The target is a Fic family protein from Corynebacterium.

Target sequence: MNQYCLDVAAVIDLNRSLIRQHFNVIDQSKLEGALAAPLRTWAGQYLYQSPVERAAILLERLTNAHAFLDGNKRTAWICGAVYLEQCGFVLEDVADEEIVEFMIEVAENTLGTEAIADWLIDHLA

Starting nanobody, numbered sequentially along the chain: EVQLVESGGGLVQPGGSLRLSCAASGFTFSDKTMSWVRQAPGKGLEWIGRIRSGGKTKYNPSLKSLVTISRDNSKNTLYLQMNSLRAEDTATYYCARGVIVAELYTGELNSFADYWGQGTTVTVSS

In silico complex, binder last:
Amino acid sequence: MNQYCLDVAAVIDLNRSLIRQHFNVIDQSKLEGALAAPLRTWAGQYLYQSPVERAAILLERLTNAHAFLDGNKRTAWICGAVYLEQCGFVLEDVADEEIVEFMIEVAENTLGTEAIADWLIDHLA
Amino acid sequence: EVQLVESGGGLVQPGGSLRLSCAASGFTFSDKTMSWVRQAPGKGLEWIGRIRSGGKTKYNPSLKSLVTISRDNSKNTLYLQMNSLRAEDTATYYCARGVIVAELYTGELNSFADYWGQGTTVTVSS
């Protein structure tokens, strides 16, 4: 039953608190798709076997799903960090300026999945 | 053609000091986190520490008082300074591009390093 890498309602509540608007979801099915994508299987095997690779997919898909009225990049960043921690890996404290720069590159599709994963690896505590 | 070449190993007396070097080529060295790892004869890999592109270090707590990691980005070179060496520090020492981390819940080491050097051997005679 763990179809989603994070609880969908919890992610909606997180975004709601960030943008301070009750009506925050503009595309529920894209949200659910983004939260399901890291756990996708092929022939009974996880497509993304590394936890960091799954976190990279989560960052990319949640950022680009445009499922929320606002705060898509910030929500994706926090979700990626939370997911990694659930998998047993903690990101070190990263300067806000570096986080913003990274998430802009993710949103602009200038980083492929491997580059996103490499960035996350480089910033593990 | 990423290459990492360790040097500076050899024989050292207990209580002595040694500085190992890792010459890097084939990538933008200043952009990458680098790690040191060792393997004593007949033992598994032991993580020593890592240094980020900006110079921030983190060490294995059991080795923290023994070692210092530094880098010289102008020479594409990573360093490991070891002091007060003991017989149990006898090992092959490797540099690696990337990180080795302990999983939060199990403590198991996970390697996120993509390139490794061939290693340099340090023998501490006692």

All structures and outcomes here come from computed predictions of the interface, not from measurements.

Candidate 1 makes two changes to the binder, R50->I in CDR2 and Y105->F in CDR3. The starting design cannot be placed reliably on the target, so neither old residue has known partners. The candidate is expected to be a weaker binder, and the start remains the incumbent. Its placement is also uncertain, so contacts cannot explain the loss.

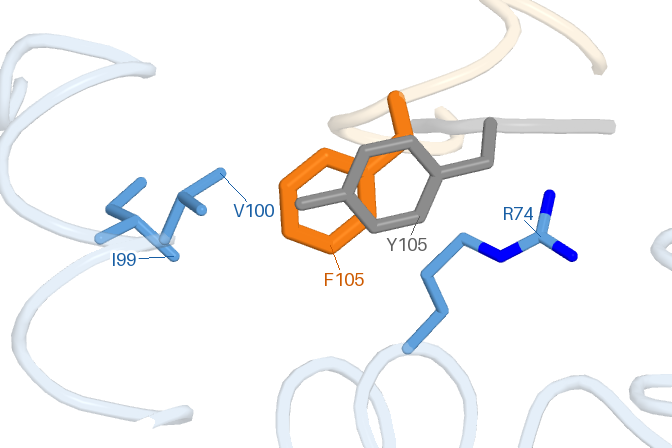
Y105->F near target R74, I99 and V100 (blue), with the old side chain gray, the new one orange and the old binder overlaid on the new pose. Here and below, any dashes link polar atoms that lie close in one sampled model; the description keeps to bonds found in a majority of the models.

Candidate 2 combines K58->L in CDR2 with A102->K and L104->K in CDR3, again at positions with no known partners. Predicted affinity is far higher, and this becomes the incumbent. The binder now has a defined pose. Its K104 forms a salt bridge with target E85, makes a backbone-to-backbone hydrogen bond with G88 and lies against G88 and V90. Binder L58 rests on target A125, while K102 only grazes G88. K104 looks like the anchor, although no change is tested alone.

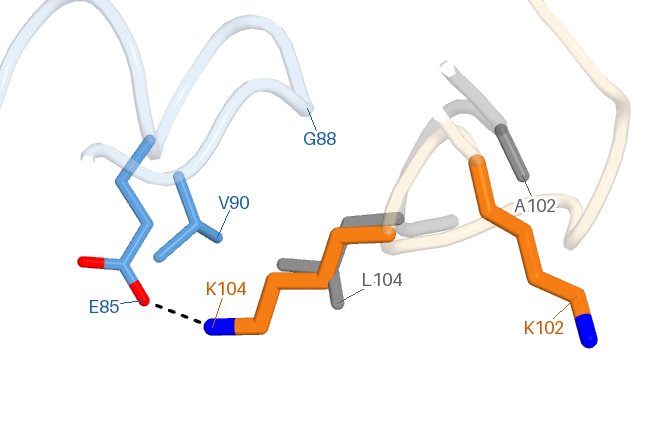
L104->K and A102->K beside target E85, G88 and V90.

Candidate 3 carries R50->K and, in CDR3, E103->L. Binder R50 hydrogen-bonds to the target backbone at D122 and L124, and E103 touches target G88. The pair is predicted to be advantageous and is carried forward. K50 keeps both backbone bonds and adds a salt bridge to target E92, while L103 meets target F89. Nearby, binder R52 trades its bonds to target D122 for a salt bridge with E98 and a hydrogen bond to H123. Better charge pairing along CDR2 may explain the gain.

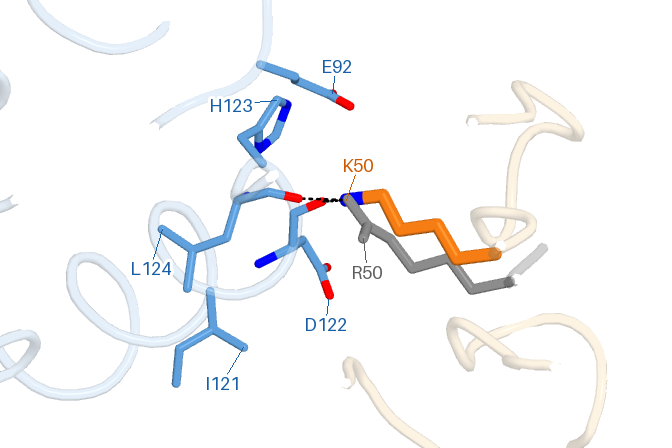
R50->K with target E92 and I121 through L124.

Candidate 4 tries T33->Q in CDR1 with L58->Y. In the incumbent, T33 hydrogen-bonds to target D122 and L58 sits against target A125. The result is computed to be strongly unfavorable. The binder adopts another pose, with Q33 bonding to target E85 and Y58 finding no lasting partner. The larger side chains may not fit the earlier arrangement.

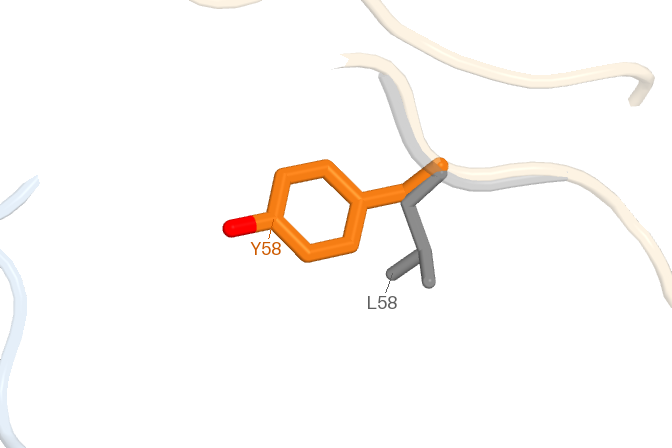
L58->Y, with the old binder overlaid on the new pose and no target residue near enough to draw.

Candidate 5 brings T33->Y, L58->F and Y105->N. Besides the contacts with target D122 and A125, this involves binder Y105, which bonds to the backbone of target E85 and leans on Q86 and G88. It is predicted to bind much more weakly. Y33 and F58 still reach the target, but N105 retains only the G88 contact, and binder K50 and R52 lose their respective bridges to E92 and E98. Both the shorter side chain at 105 and the disturbed CDR2 could contribute.

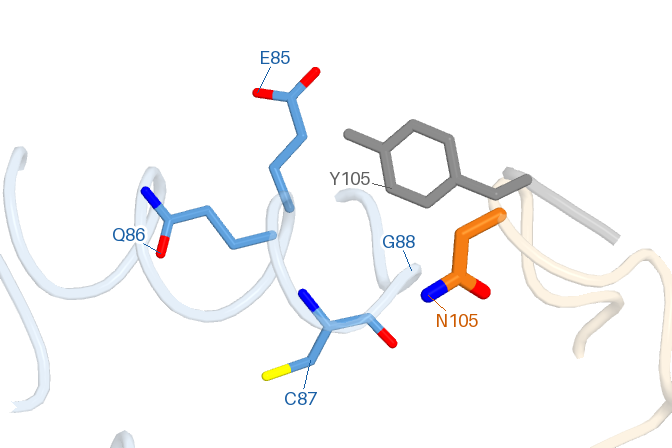
Y105->N beside target E85, Q86, C87 and G88.

In candidate 6, L103->W and Y105->D replace the leucine on target F89 and the tyrosine along target E85, Q86 and G88. Predicted affinity is far lower. The binder shifts to another surface, where W103 lies among target L14, S17, L18 and I78, and D105 pairs with target R20. Plausible contacts elsewhere apparently do not make up for those given up.

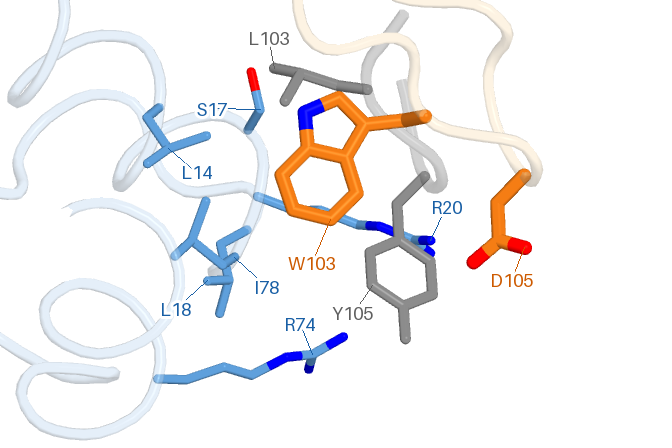
L103->W and Y105->D among target L14, S17, L18, R20, R74 and I78, with the old binder overlaid on the new pose.

Candidate 7 pairs K50->R with N110->Y in CDR3. K50 engages target E92 and the backbone of D122 and L124, while N110 touches target F89. The changes are predicted to be damaging. Y110 still meets F89 and R50 keeps the backbone bonds, but the bridge from position 50 to E92 disappears, as does that from binder R52 to E98. This reverses the charge pairing gained in candidate 3, suggesting that lysine suits this spot better.

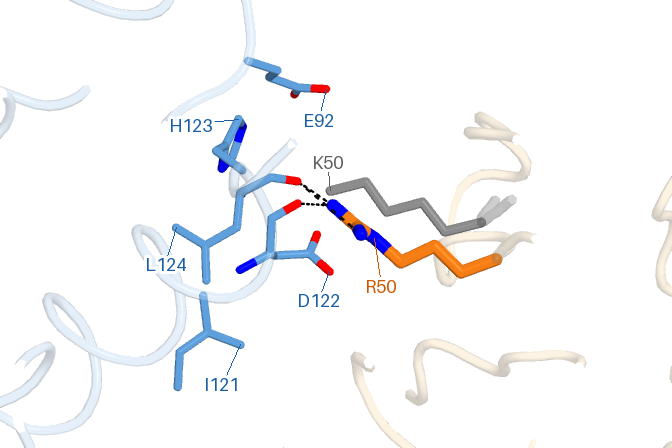
K50->R beside target E92, D122, H123 and L124.

Candidate 8 makes R52->S and L103->E. Binder R52 bridges target E92 and E98 and bonds to H123, while L103 contacts target F89. This is expected to be a much weaker binder. S52 has no stable contact, E103 moves to target G88, and binder K104 leaves V90. A new bond from binder K56 to the backbone of target D93 seems unable to replace the long, charged arginine.

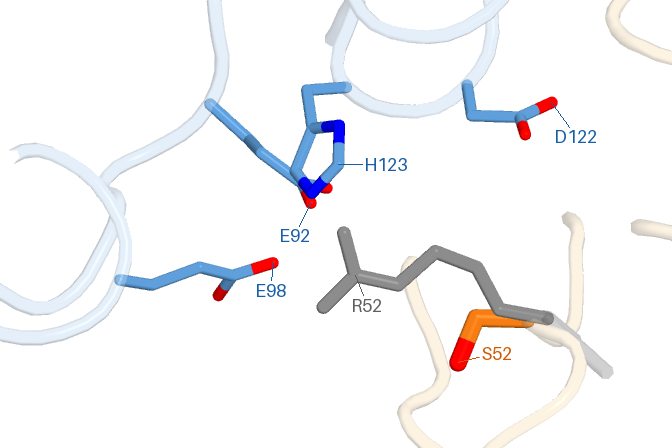
R52->S with target E92, E98, D122 and H123.

Candidate 9 joins K50->R to L103->Y, altering the lysine paired with target E92 and the leucine on target F89. Its predicted affinity is lower. Y103 settles on target G88, and the same CDR2 salt bridges vanish as in candidate 7. The repetition points toward R50, although CDR3 also loses packing against target Q86 and V90.

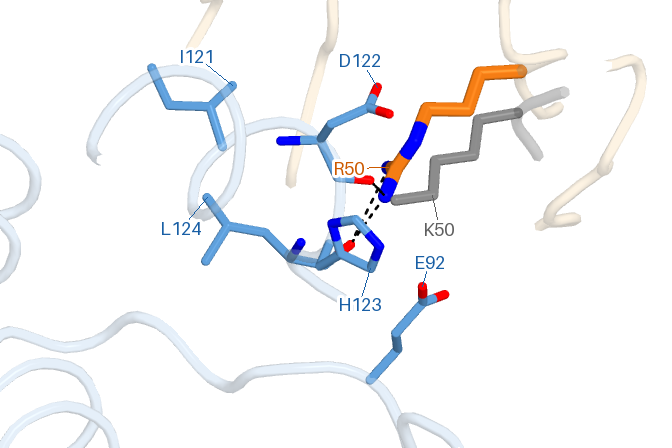
K50->R facing target E92 and I121 through L124.

Candidate 10 combines K50->R, R52->K and L103->Y, so it also replaces the arginine that reaches target E92, E98 and H123. The set is computed to be highly unfavorable. R50 does bridge to E92 here, as does K52, and Y103 again touches G88. However, K52 reaches neither E98 nor H123. Positive charge alone seems insufficient at 52, where arginine's broad tip can serve several partners.

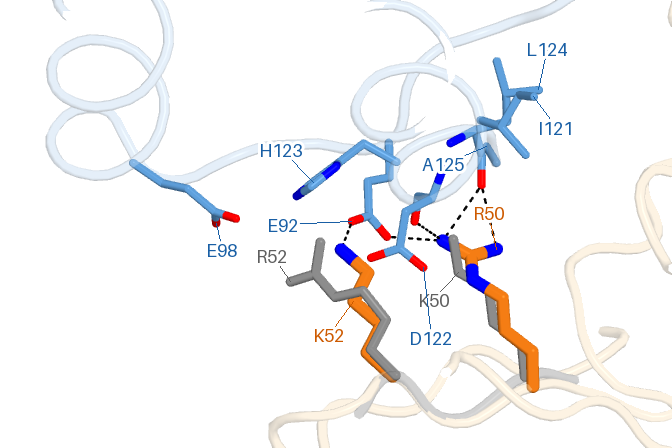
K50->R and R52->K with target E92, E98 and I121 through A125.

Candidate 11 uses R52->H and Y105->V, exchanging that same arginine and the tyrosine bonded to the backbone of target E85. It is predicted to bind far more weakly. In a different pose, H52 contacts target E85 and V90, while V105 holds nothing consistently. Shortening a contact residue in each of two loops probably undermines the earlier orientation.

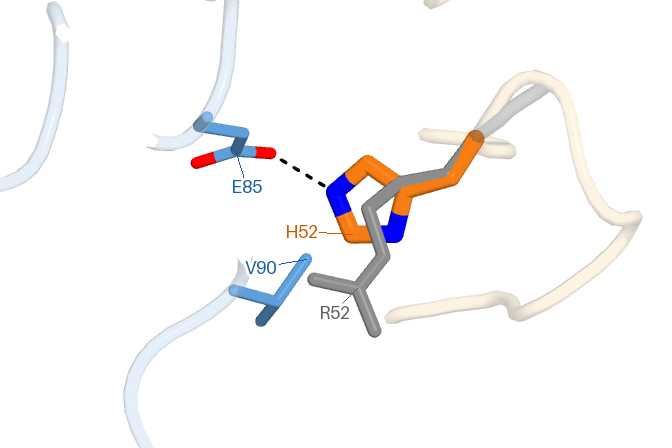
R52->H near target E85 and V90, with the old binder overlaid on the new pose.

Candidate 12 introduces R52->L, Y105->R and F112->V. Alongside the polar contacts of R52 and Y105, this affects CDR3's F112, which nestles among target V52, F89, I121 and L124. The combination is predicted to be severely damaging, and no reliable pose emerges. Valine would probably underfill that hydrophobic patch, but its effect cannot be separated from the other changes.

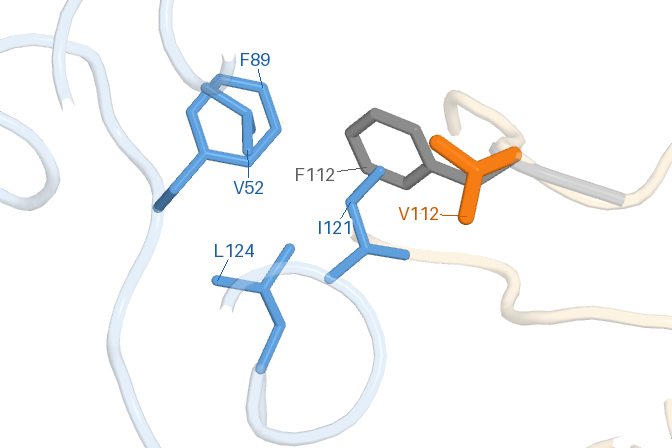
F112->V among target V52, F89, I121 and L124, with the variant overlaid on the earlier design's pose.

Candidate 13 applies K50->S and L58->Y, where the old residues hold target E92, the D122 and L124 backbone, and A125. Predicted affinity is much lower. The binder repositions, and neither new residue keeps a partner. Serine lacks lysine's reach and charge, and tyrosine at 58 again accompanies a displaced pose, so either could be responsible.

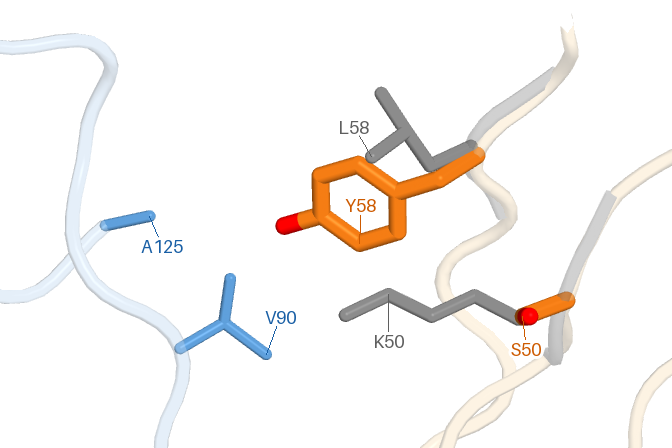
K50->S and L58->Y with target V90 and A125, the old binder overlaid on the new pose.

Candidate 14 has L58->R and K104->D. L58 covers target A125, and K104 grips target E85, G88 and V90. A far weaker binder is expected, and it cannot be placed with confidence. Aspartate would plausibly repel E85, while arginine would bring charge to a small nonpolar contact.

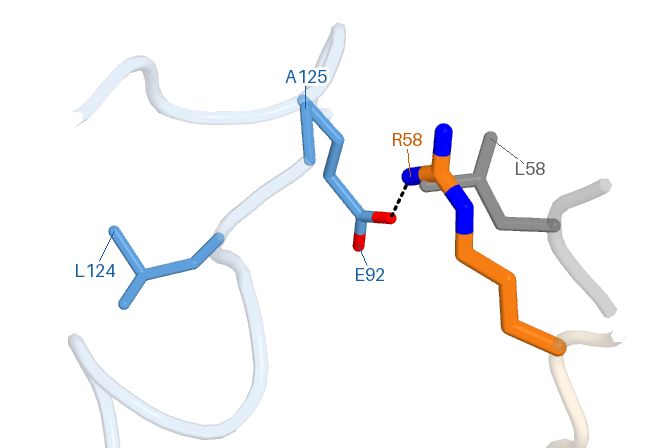
L58->R beside target E92, L124 and A125.

Candidate 15 makes T33->R and, in CDR3, V99->G. T33 bonds to target D122, and V99 rests against target I121. The outcome is computed to be very unfavorable, with no dependable pose. Arginine may crowd the space that threonine occupies, while glycine removes packing and may loosen the loop.

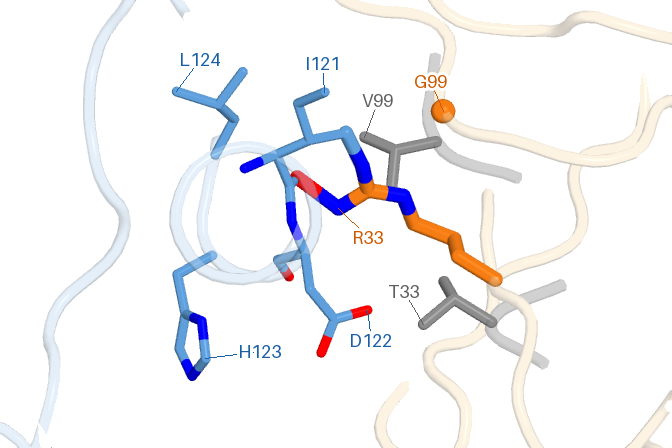
T33->R and V99->G with target I121, D122, H123 and L124.

Candidate 16 tries L103->E and N110->V, at two positions that both touch target F89. It is predicted to bind more tightly and replaces candidate 3 as the incumbent. E103 lies on target G88, V110 stays on F89, and binder K56 gains a bond to the backbone of target D93. Nonpolar valine may suit the aromatic ring better than asparagine does. Because L103->E also appears in candidate 8, the loss there more likely stems from R52->S.

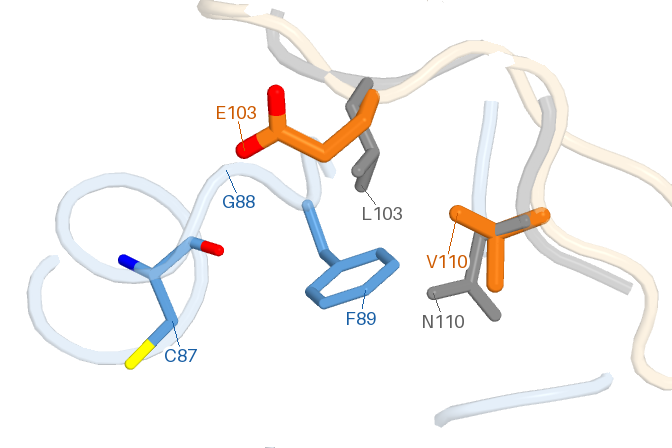
L103->E and N110->V beside target C87, G88 and F89.

Candidate 17 makes T33->V and K102->N. T33 hydrogen-bonds to target D122, whereas K102 only brushes target G88. Predicted affinity is lower, and the incumbent stays. The pose changes, with V33 against target E85 and N102 lacking a regular partner. Valine is about the size of threonine but has no hydroxyl, which suggests that the D122 bond matters, though the change at 102 may contribute.

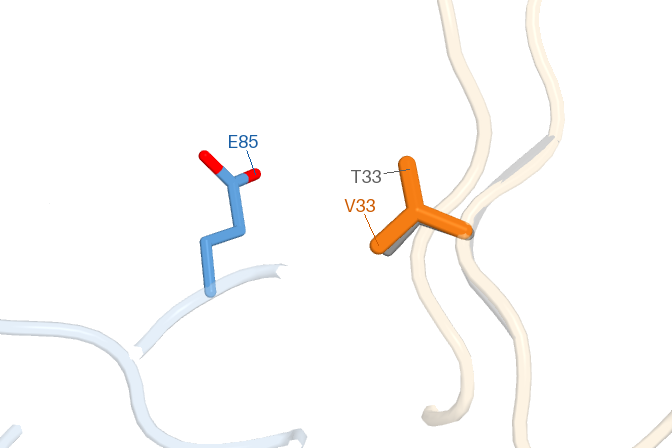
T33->V near target E85, with the old binder overlaid on the new pose.

The best design overall is candidate 16, which carries R50->K, K58->L, A102->K, L104->K and N110->V. Its predicted affinity is far higher than that of the start, and its interface is modelled with moderate confidence.

Final sequence: EVQLVESGGGLVQPGGSLRLSCAASGFTFSDKTMSWVRQAPGKGLEWIGKIRSGGKTLYNPSLKSLVTISRDNSKNTLYLQMNSLRAEDTATYYCARGVIVKEKYTGELVSFADYWGQGTTVTVSS

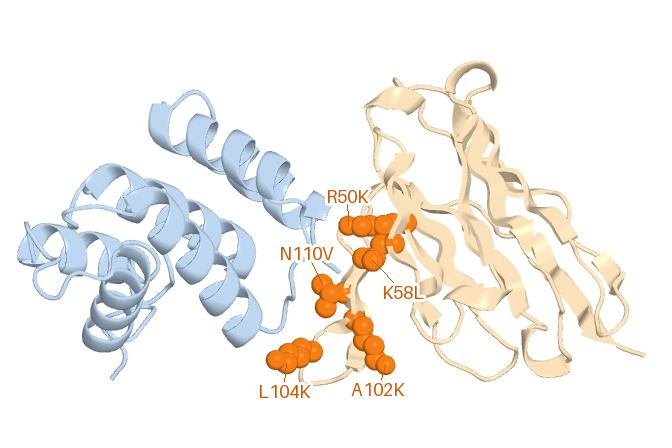
The final complex, with the target pale blue, the binder pale orange and side chains that differ from the start as orange spheres.

The predictions favor a binder that covers this target's hydrophobic patch and meets the surrounding acids with long, positive side chains. In CDR2, that means lysine at 50 for target E92 and the D122 and L124 backbone, arginine at 52 for E98 and H123, and lysine at 56 for E92 and the D93 backbone. In CDR3, lysine at 104 pairs with target E85, and tyrosine at 105 bonds to its backbone.

For packing, they favor phenylalanine at binder position 112 against target V52, F89, I121 and L124, supported by compact valines at 99, 101 and 110, with leucine at 58 on target A125. A small hydrogen-bonding threonine at 33 suits target D122. Position 103 appears more permissive, since both glutamate and leucine occur in incumbents.

The predictions disfavor designs that replace binder R52 or Y105, put an acid at 104, shrink 99 or 112, add bulk at 33 or 58, or exchange K50 for arginine or serine. Every candidate alters several residues, so these preferences are inferences, firmest where a pattern recurs.